# Minibinder mutations against a UPF0033 domain

The target is a UPF0033 domain-containing protein from Alcanivoracaceae.

Target sequence: MNEVIRMTKHQMSEHKVDLHVDASTLQCPLPLLKTRQALRQLRAGQLLEVIATDTGSANDIPAYLRQSCHALVRMGESKGCYYFVIRCGTQEP

Starting binder: SNHERLARKARRGVRKFNRLAARLKAQAEAIKDGKEKKAFLQQAAIFIQDFTEIVDDLARQPRFAKMRREFTKSFDAVMAEFNEKMKEIDRQ

Predicted complex (target, then binder):
Amino acid sequence: MNEVIRMTKHQMSEHKVDLHVDASTLQCPLPLLKTRQALRQLRAGQLLEVIATDTGSANDIPAYLRQSCHALVRMGESKGCYYFVIRCGTQEP
Amino acid sequence: SNHERLARKARRGVRKFNRLAARLKAQAEAIKDGKEKKAFLQQAAIFIQDFTEIVDDLARQPRFAKMRREFTKSFDAVMAEFNEKMKEIDRQ
């Protein structure tokens, strides 16, 4: 059982993560691009979890979210993995 | 009809994406300096992400699910190739 599955289950106290993106094998800027792609598929209020190991993503993803309609609900780091829970904001219809 | 026009537009977009990805890979291979090559691959990834609008155009129409999956596979494969090349550069 890899860290992604355990962390998702650790987050399961809410039991509401709607989409999980494992970007742990990807280098900058790919984790950010995957995050943007996933958010375009979600509706407002839905939750996205992203896992990344690229250190650039620890800065790039929050920076993107600050300029967006989406909200960073939780961010963490454990054993070289960065974890982001993102609430999808209101987007164009 | 509108569905047929959308499907034709999407198929043309997929072919254009594939040709562009092939050119970008070839351009990256021609770059000798690892730092320049990695920077090129990073910009190429951003540039080709614009083609994800093809998937968005089809996202809510179940009749196009196969085309969405096929494009998504192609897109992911290209990104994985770029990622592997960048990892190779990091290893020297």

All structures, and all gains or losses in binding, are computed rather than measured.

## Binder helices 2 and 3

The first mutant, p.Gln49Arg/p.Met79Gln, is a poorer predicted binder than the parent sequence, here the starting design. Binder Gln49 hydrogen-bonds to target Arg36 and the Leu33 backbone, while Met79 rests against target Leu30. The mutant cannot be placed reliably. Charge repulsion from Arg36 or a lost hydrophobic contact could each be responsible.

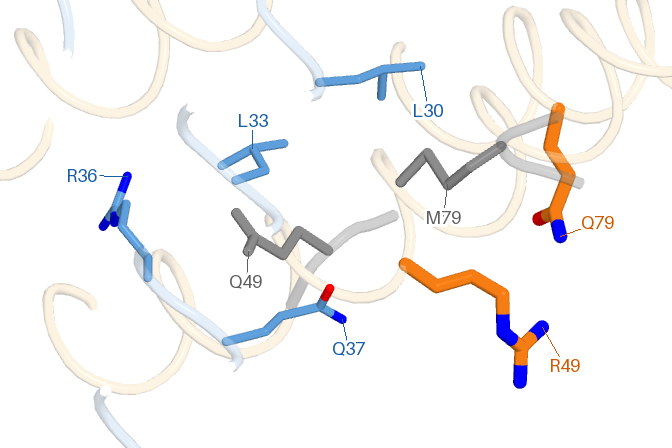
p.Gln49Arg/p.Met79Gln by target Leu30, Leu33 and Arg36, with old side chains gray, new ones orange and target residues blue. In every panel, a dashed line is a polar contact in that particular model; a bond that most other predictions lack is treated as absent in the text.

With p.Asp76Glu/p.Asn83Gln, predicted affinity decreases. Binder Asp76 forms a salt bridge with target Lys34, and Asn83 hydrogen-bonds to the backbone of target Thr25 and Gln27. Both mutations keep the chemistry but add a carbon, and the binding mode becomes uncertain, suggesting that length matters for at least one.

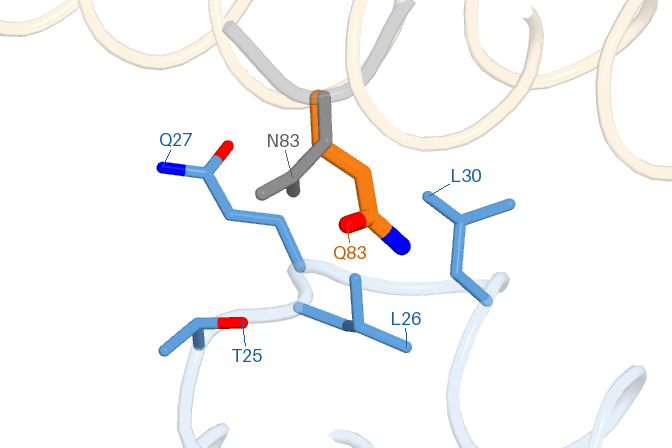
p.Asn83Gln near target Thr25, Leu26, Gln27 and Leu30.

Predicted affinity increases greatly with p.Phe51His. Neither side chain at this helix 2 position keeps contact with the target, but binder Phe75 now also meets target Leu33 and Lys34. The benefit is presumably indirect, perhaps through a shift in how the helices sit together. This mutant becomes the parent sequence.

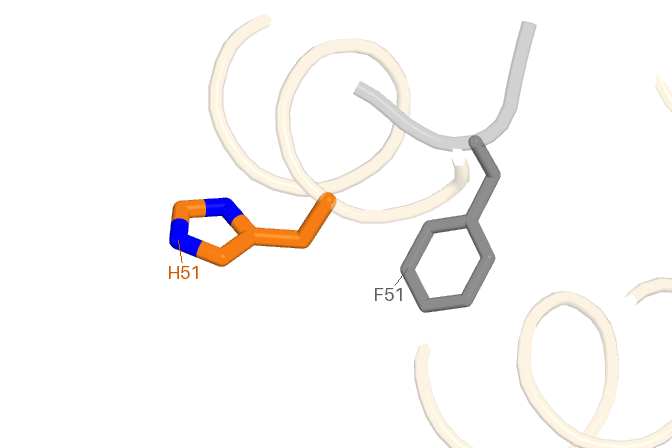
Close-up of p.Phe51His.

## The target's Gln27 loop and binder helix 1

p.Met86Thr makes a much poorer predicted binder. On helix 3, methionine lies against target Gln27 and Leu30, whereas threonine only grazes Gln27 and is probably too short. Binder Lys38 also loses its hydrogen bond to Gln27, and a new one from binder Lys87 to the target's Thr25 backbone does not compensate.

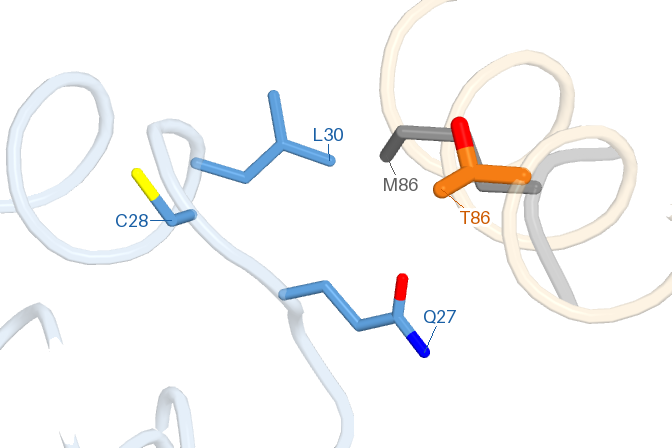
p.Met86Thr beside target Gln27, Cys28 and Leu30.

Mutating the binder's own Gln27, with p.Gln27Glu, leaves predicted affinity essentially unchanged. Neither residue at this helix 1 site engages the target, which may explain why the charge is tolerated. The parent sequence keeps glutamine.

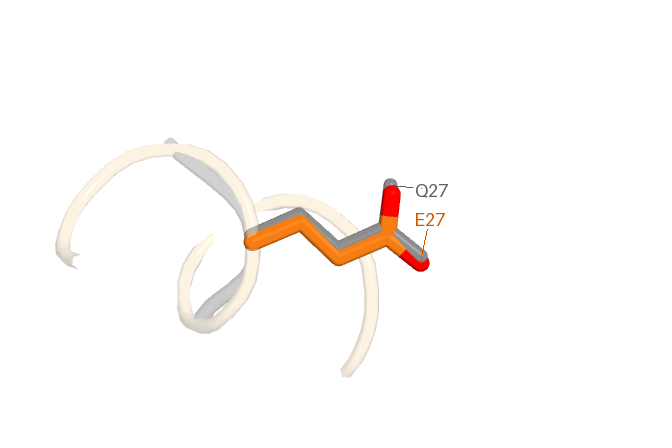
Close-up of p.Gln27Glu in the binder.

## Target Arg36 and Gln27

For p.Asp50Ser/p.Arg60Met, predicted affinity decreases sharply. In the parent sequence, helix 2 uses Asp50 for a salt bridge with target Arg36, and Arg60 to touch target Gln91. The mutant has no dependable modelled arrangement. Losing the charge pair is a plausible cause, though the two mutations cannot be separated.

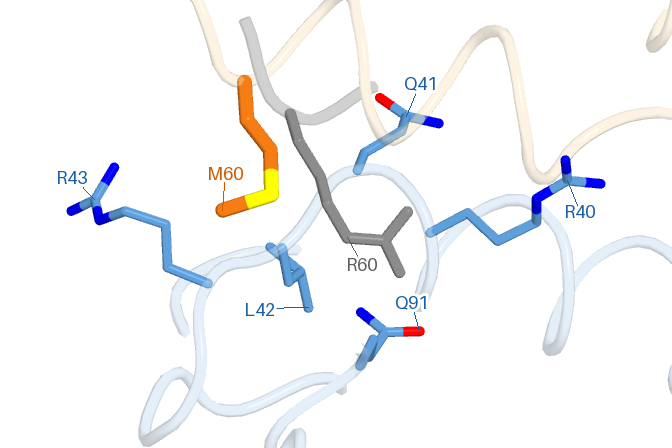
p.Arg60Met near target Arg40, Gln41, Arg43 and Gln91.

The single mutant p.Asp50Leu is a far poorer predicted binder. Leucine cannot form the salt bridge and only brushes target Arg36. Binder Glu53 takes up contacts with target Arg36 and Arg40, but binder Gln49 loses its bond to the Leu33 backbone. An acid at position 53 apparently cannot stand in for one at 50.

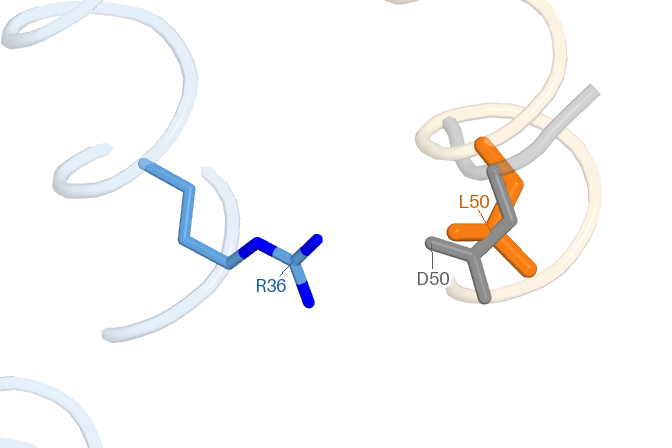
p.Asp50Leu facing target Arg36.

A large decrease in predicted affinity follows p.Lys38Glu/p.Lys87Glu. Binder Lys38, on helix 2, hydrogen-bonds to target Gln27, which Lys87 on helix 3 just reaches. With both charges reversed, no clear complex emerges. This loop may be a poor setting for two more acids so near binder Asp90.

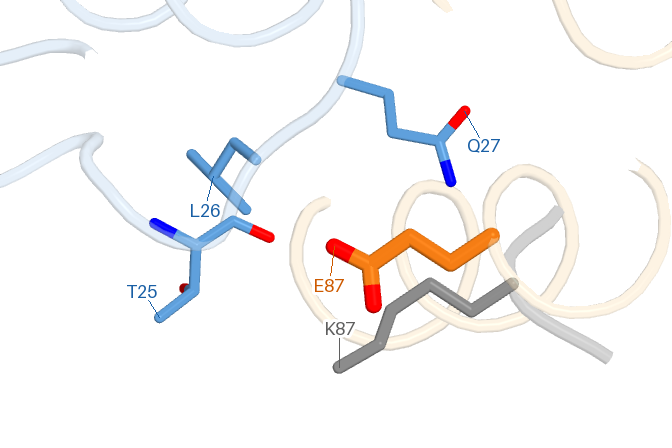
p.Lys87Glu near target Thr25, Leu26 and Gln27.

Predicted affinity also decreases with p.Asp50Gln/p.Thr52Gln. Asp50's salt bridge to target Arg36 and Thr52's slight contact with target Arg40 both disappear. Binder Glu53 again engages these arginines, while binder Gln49 lets go of Arg36. All three replacements of Asp50 remove its charge and appear in poorer predicted binders, which suggests that polarity alone is insufficient.

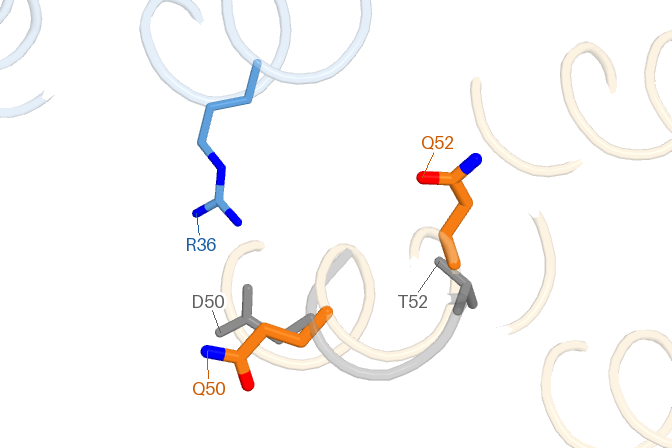
p.Asp50Gln/p.Thr52Gln beside target Arg36.

## Around target Leu30 and Leu33

p.Gln49Trp/p.Arg60Tyr yields a poorer predicted binder. Tryptophan spreads across target Leu33, Arg36, Gln37 and Arg40 but gives up glutamine's hydrogen bonds. Tyr60 trades arginine's contact with target Gln91 for a bond to its backbone. The broader coverage may not repay the lost polar contacts, although Tyr60 could also contribute.

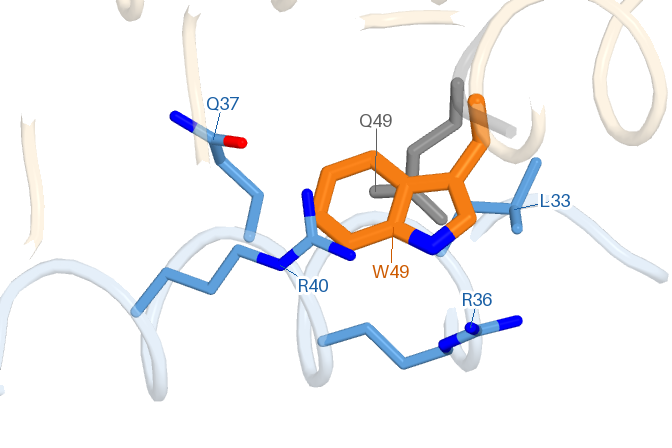
p.Gln49Trp against target Leu33, Arg36, Gln37 and Arg40.

With p.Ala45Val, predicted affinity decreases steeply. This helix 2 alanine lightly touches target Leu30 and Leu33, and the valine mutant lacks a credible placement. Although the surroundings are hydrophobic, there is probably no room for a branched side chain.

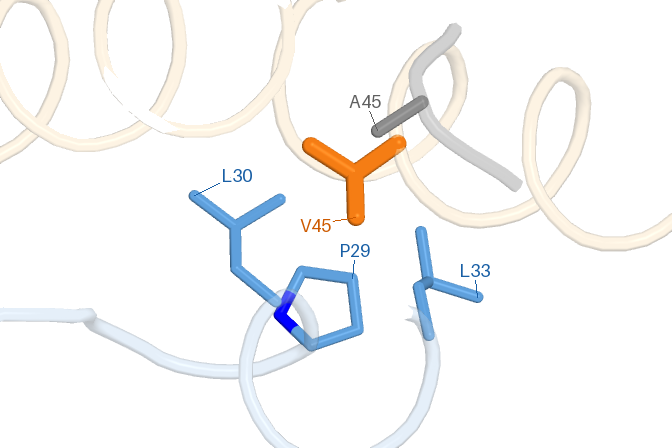
p.Ala45Val near target Pro29, Leu30 and Leu33.

The p.Asn83Tyr mutant is a much poorer predicted binder. Asparagine nestles against target Leu26 and Leu30 while bonding to the loop's backbone; with tyrosine, the complex is no longer well defined. Together with the earlier glutamine mutant, this suggests that the site needs a short amide.

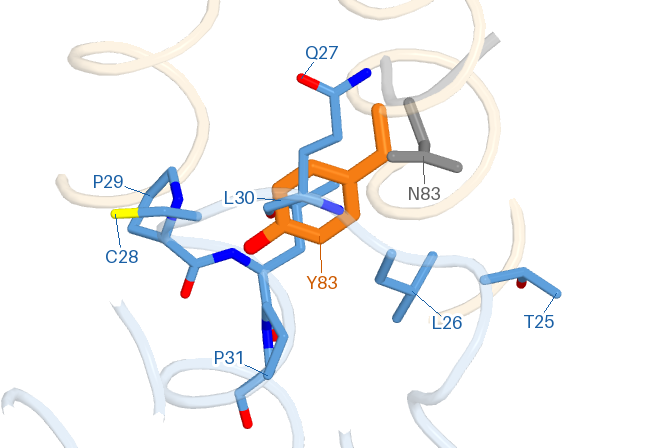
p.Asn83Tyr beside the target stretch from Thr25 to Pro31.

## The ends of binder helices 3 and 2

Predicted affinity decreases for p.Lys87Ala/p.Asp90Gly. Alanine retains lysine's marginal contact with target Gln27, but glycine loses Asp90's hydrogen bond to that residue. The missing bond is a likely contributor, and glycine may also loosen the end of helix 3.

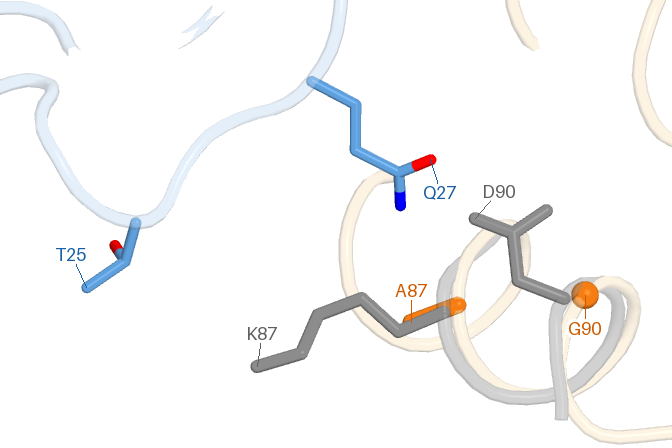
p.Lys87Ala/p.Asp90Gly near target Thr25 and Gln27.

p.Ala59Leu is a poorer predicted binder too. Neither residue at this position late in helix 2 holds a target contact. Binder Glu53 gains contacts with target Arg36 and Arg40, but Gln49 loses its hydrogen bonds to target Leu33 and Arg36. The added bulk may shift the helix.

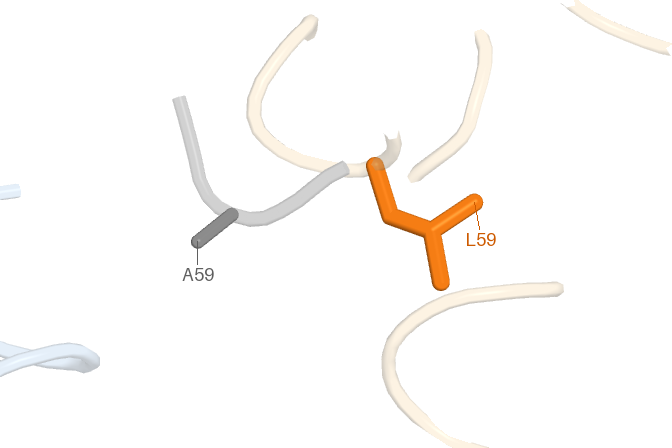
Close-up of p.Ala59Leu.

## Binder helix 3 and target Gln37

With p.Phe71Leu/p.Ser74Ala, predicted affinity increases. Leucine gives up Phe71's faint contact with target Gln37, and position 74 stays clear of the target. Binder Asp57 gains a salt bridge with target Arg40, and Asp76 a hydrogen bond to Gln37. These may outweigh binder Arg60's approach to the like-charged Arg40 and Phe75's lost contacts with target Lys34 and Gln37. Neither mutation can be credited alone, and both join the parent sequence.

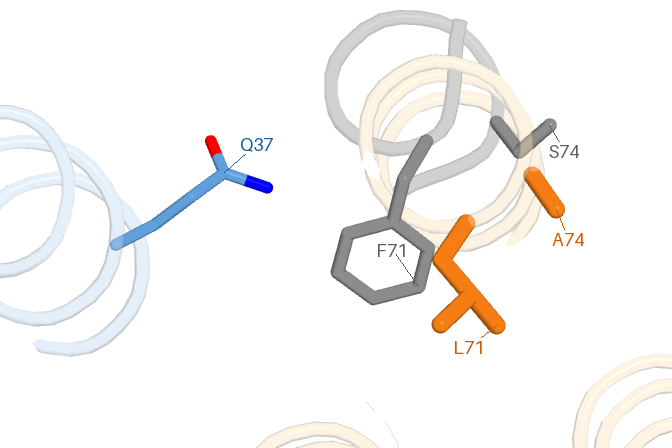
p.Phe71Leu/p.Ser74Ala near target Gln37.

For p.Phe82Leu, predicted affinity decreases greatly. Neither residue steadily touches the target. Binder Phe75 regains target Gln37 and Met79 loses target Lys34, changes that hardly explain so large a drop. The ring may support the binder's fold.

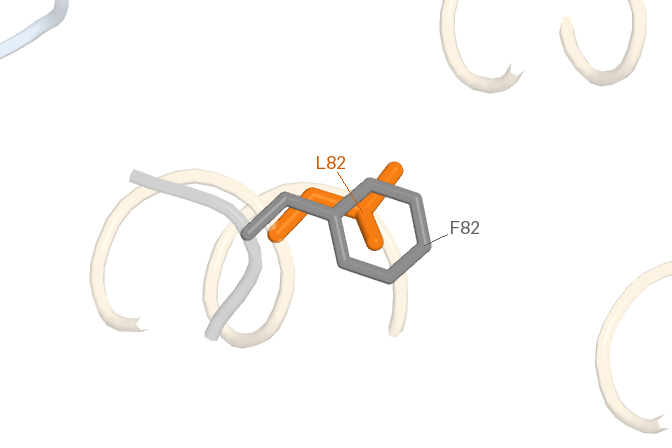
Close-up of p.Phe82Leu.

## What this target wants

The best design carries p.Phe51His/p.Phe71Leu/p.Ser74Ala. It is a far better predicted binder than the starting design, with a confidently modelled interface.

Final binder: SNHERLARKARRGVRKFNRLAARLKAQAEAIKDGKEKKAFLQQAAIFIQDHTEIVDDLARQPRFAKMRRELTKAFDAVMAEFNEKMKEIDRQ

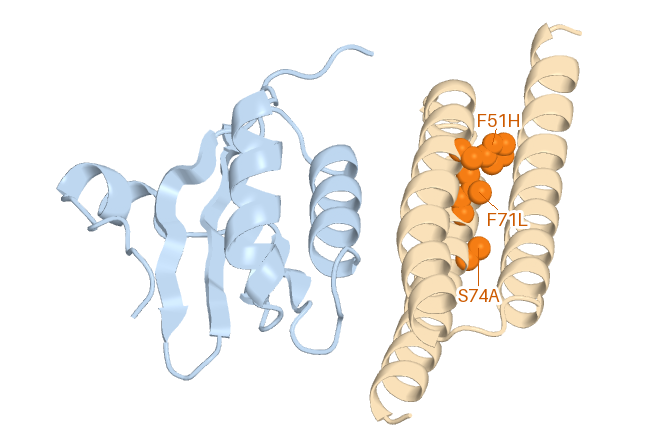
The final complex, with the target pale blue, the binder pale orange and the changed side chains as orange spheres.

The predictions favor acids facing the target helix's basic residues: binder Asp50 and Glu53 at Arg36, Asp56 and Asp57 at Arg40, and Asp76 at Lys34. Asp50 has the most direct support. Hydrophobic binder residues Ile46, Phe75, Met79 and Met86 cover target Pro29, Leu30 and Leu33, with a small alanine at binder position 45.

Amides of the original length appear best for the target's backbone: binder Gln42 at Cys28, Gln49 at Leu33, and Asn83 at Thr25 and Gln27. Binder Lys38 and Asp90 add hydrogen bonds to target Gln27.

The predictions disfavor neutralizing binder position 50, enlarging 45, 59 or 83, shortening 86 and replacing Phe82 with leucine. They also favor keeping His51, Leu71 and Ala74, none of which steadily touches the target, so the residues behind the interface deserve as much care as those in it.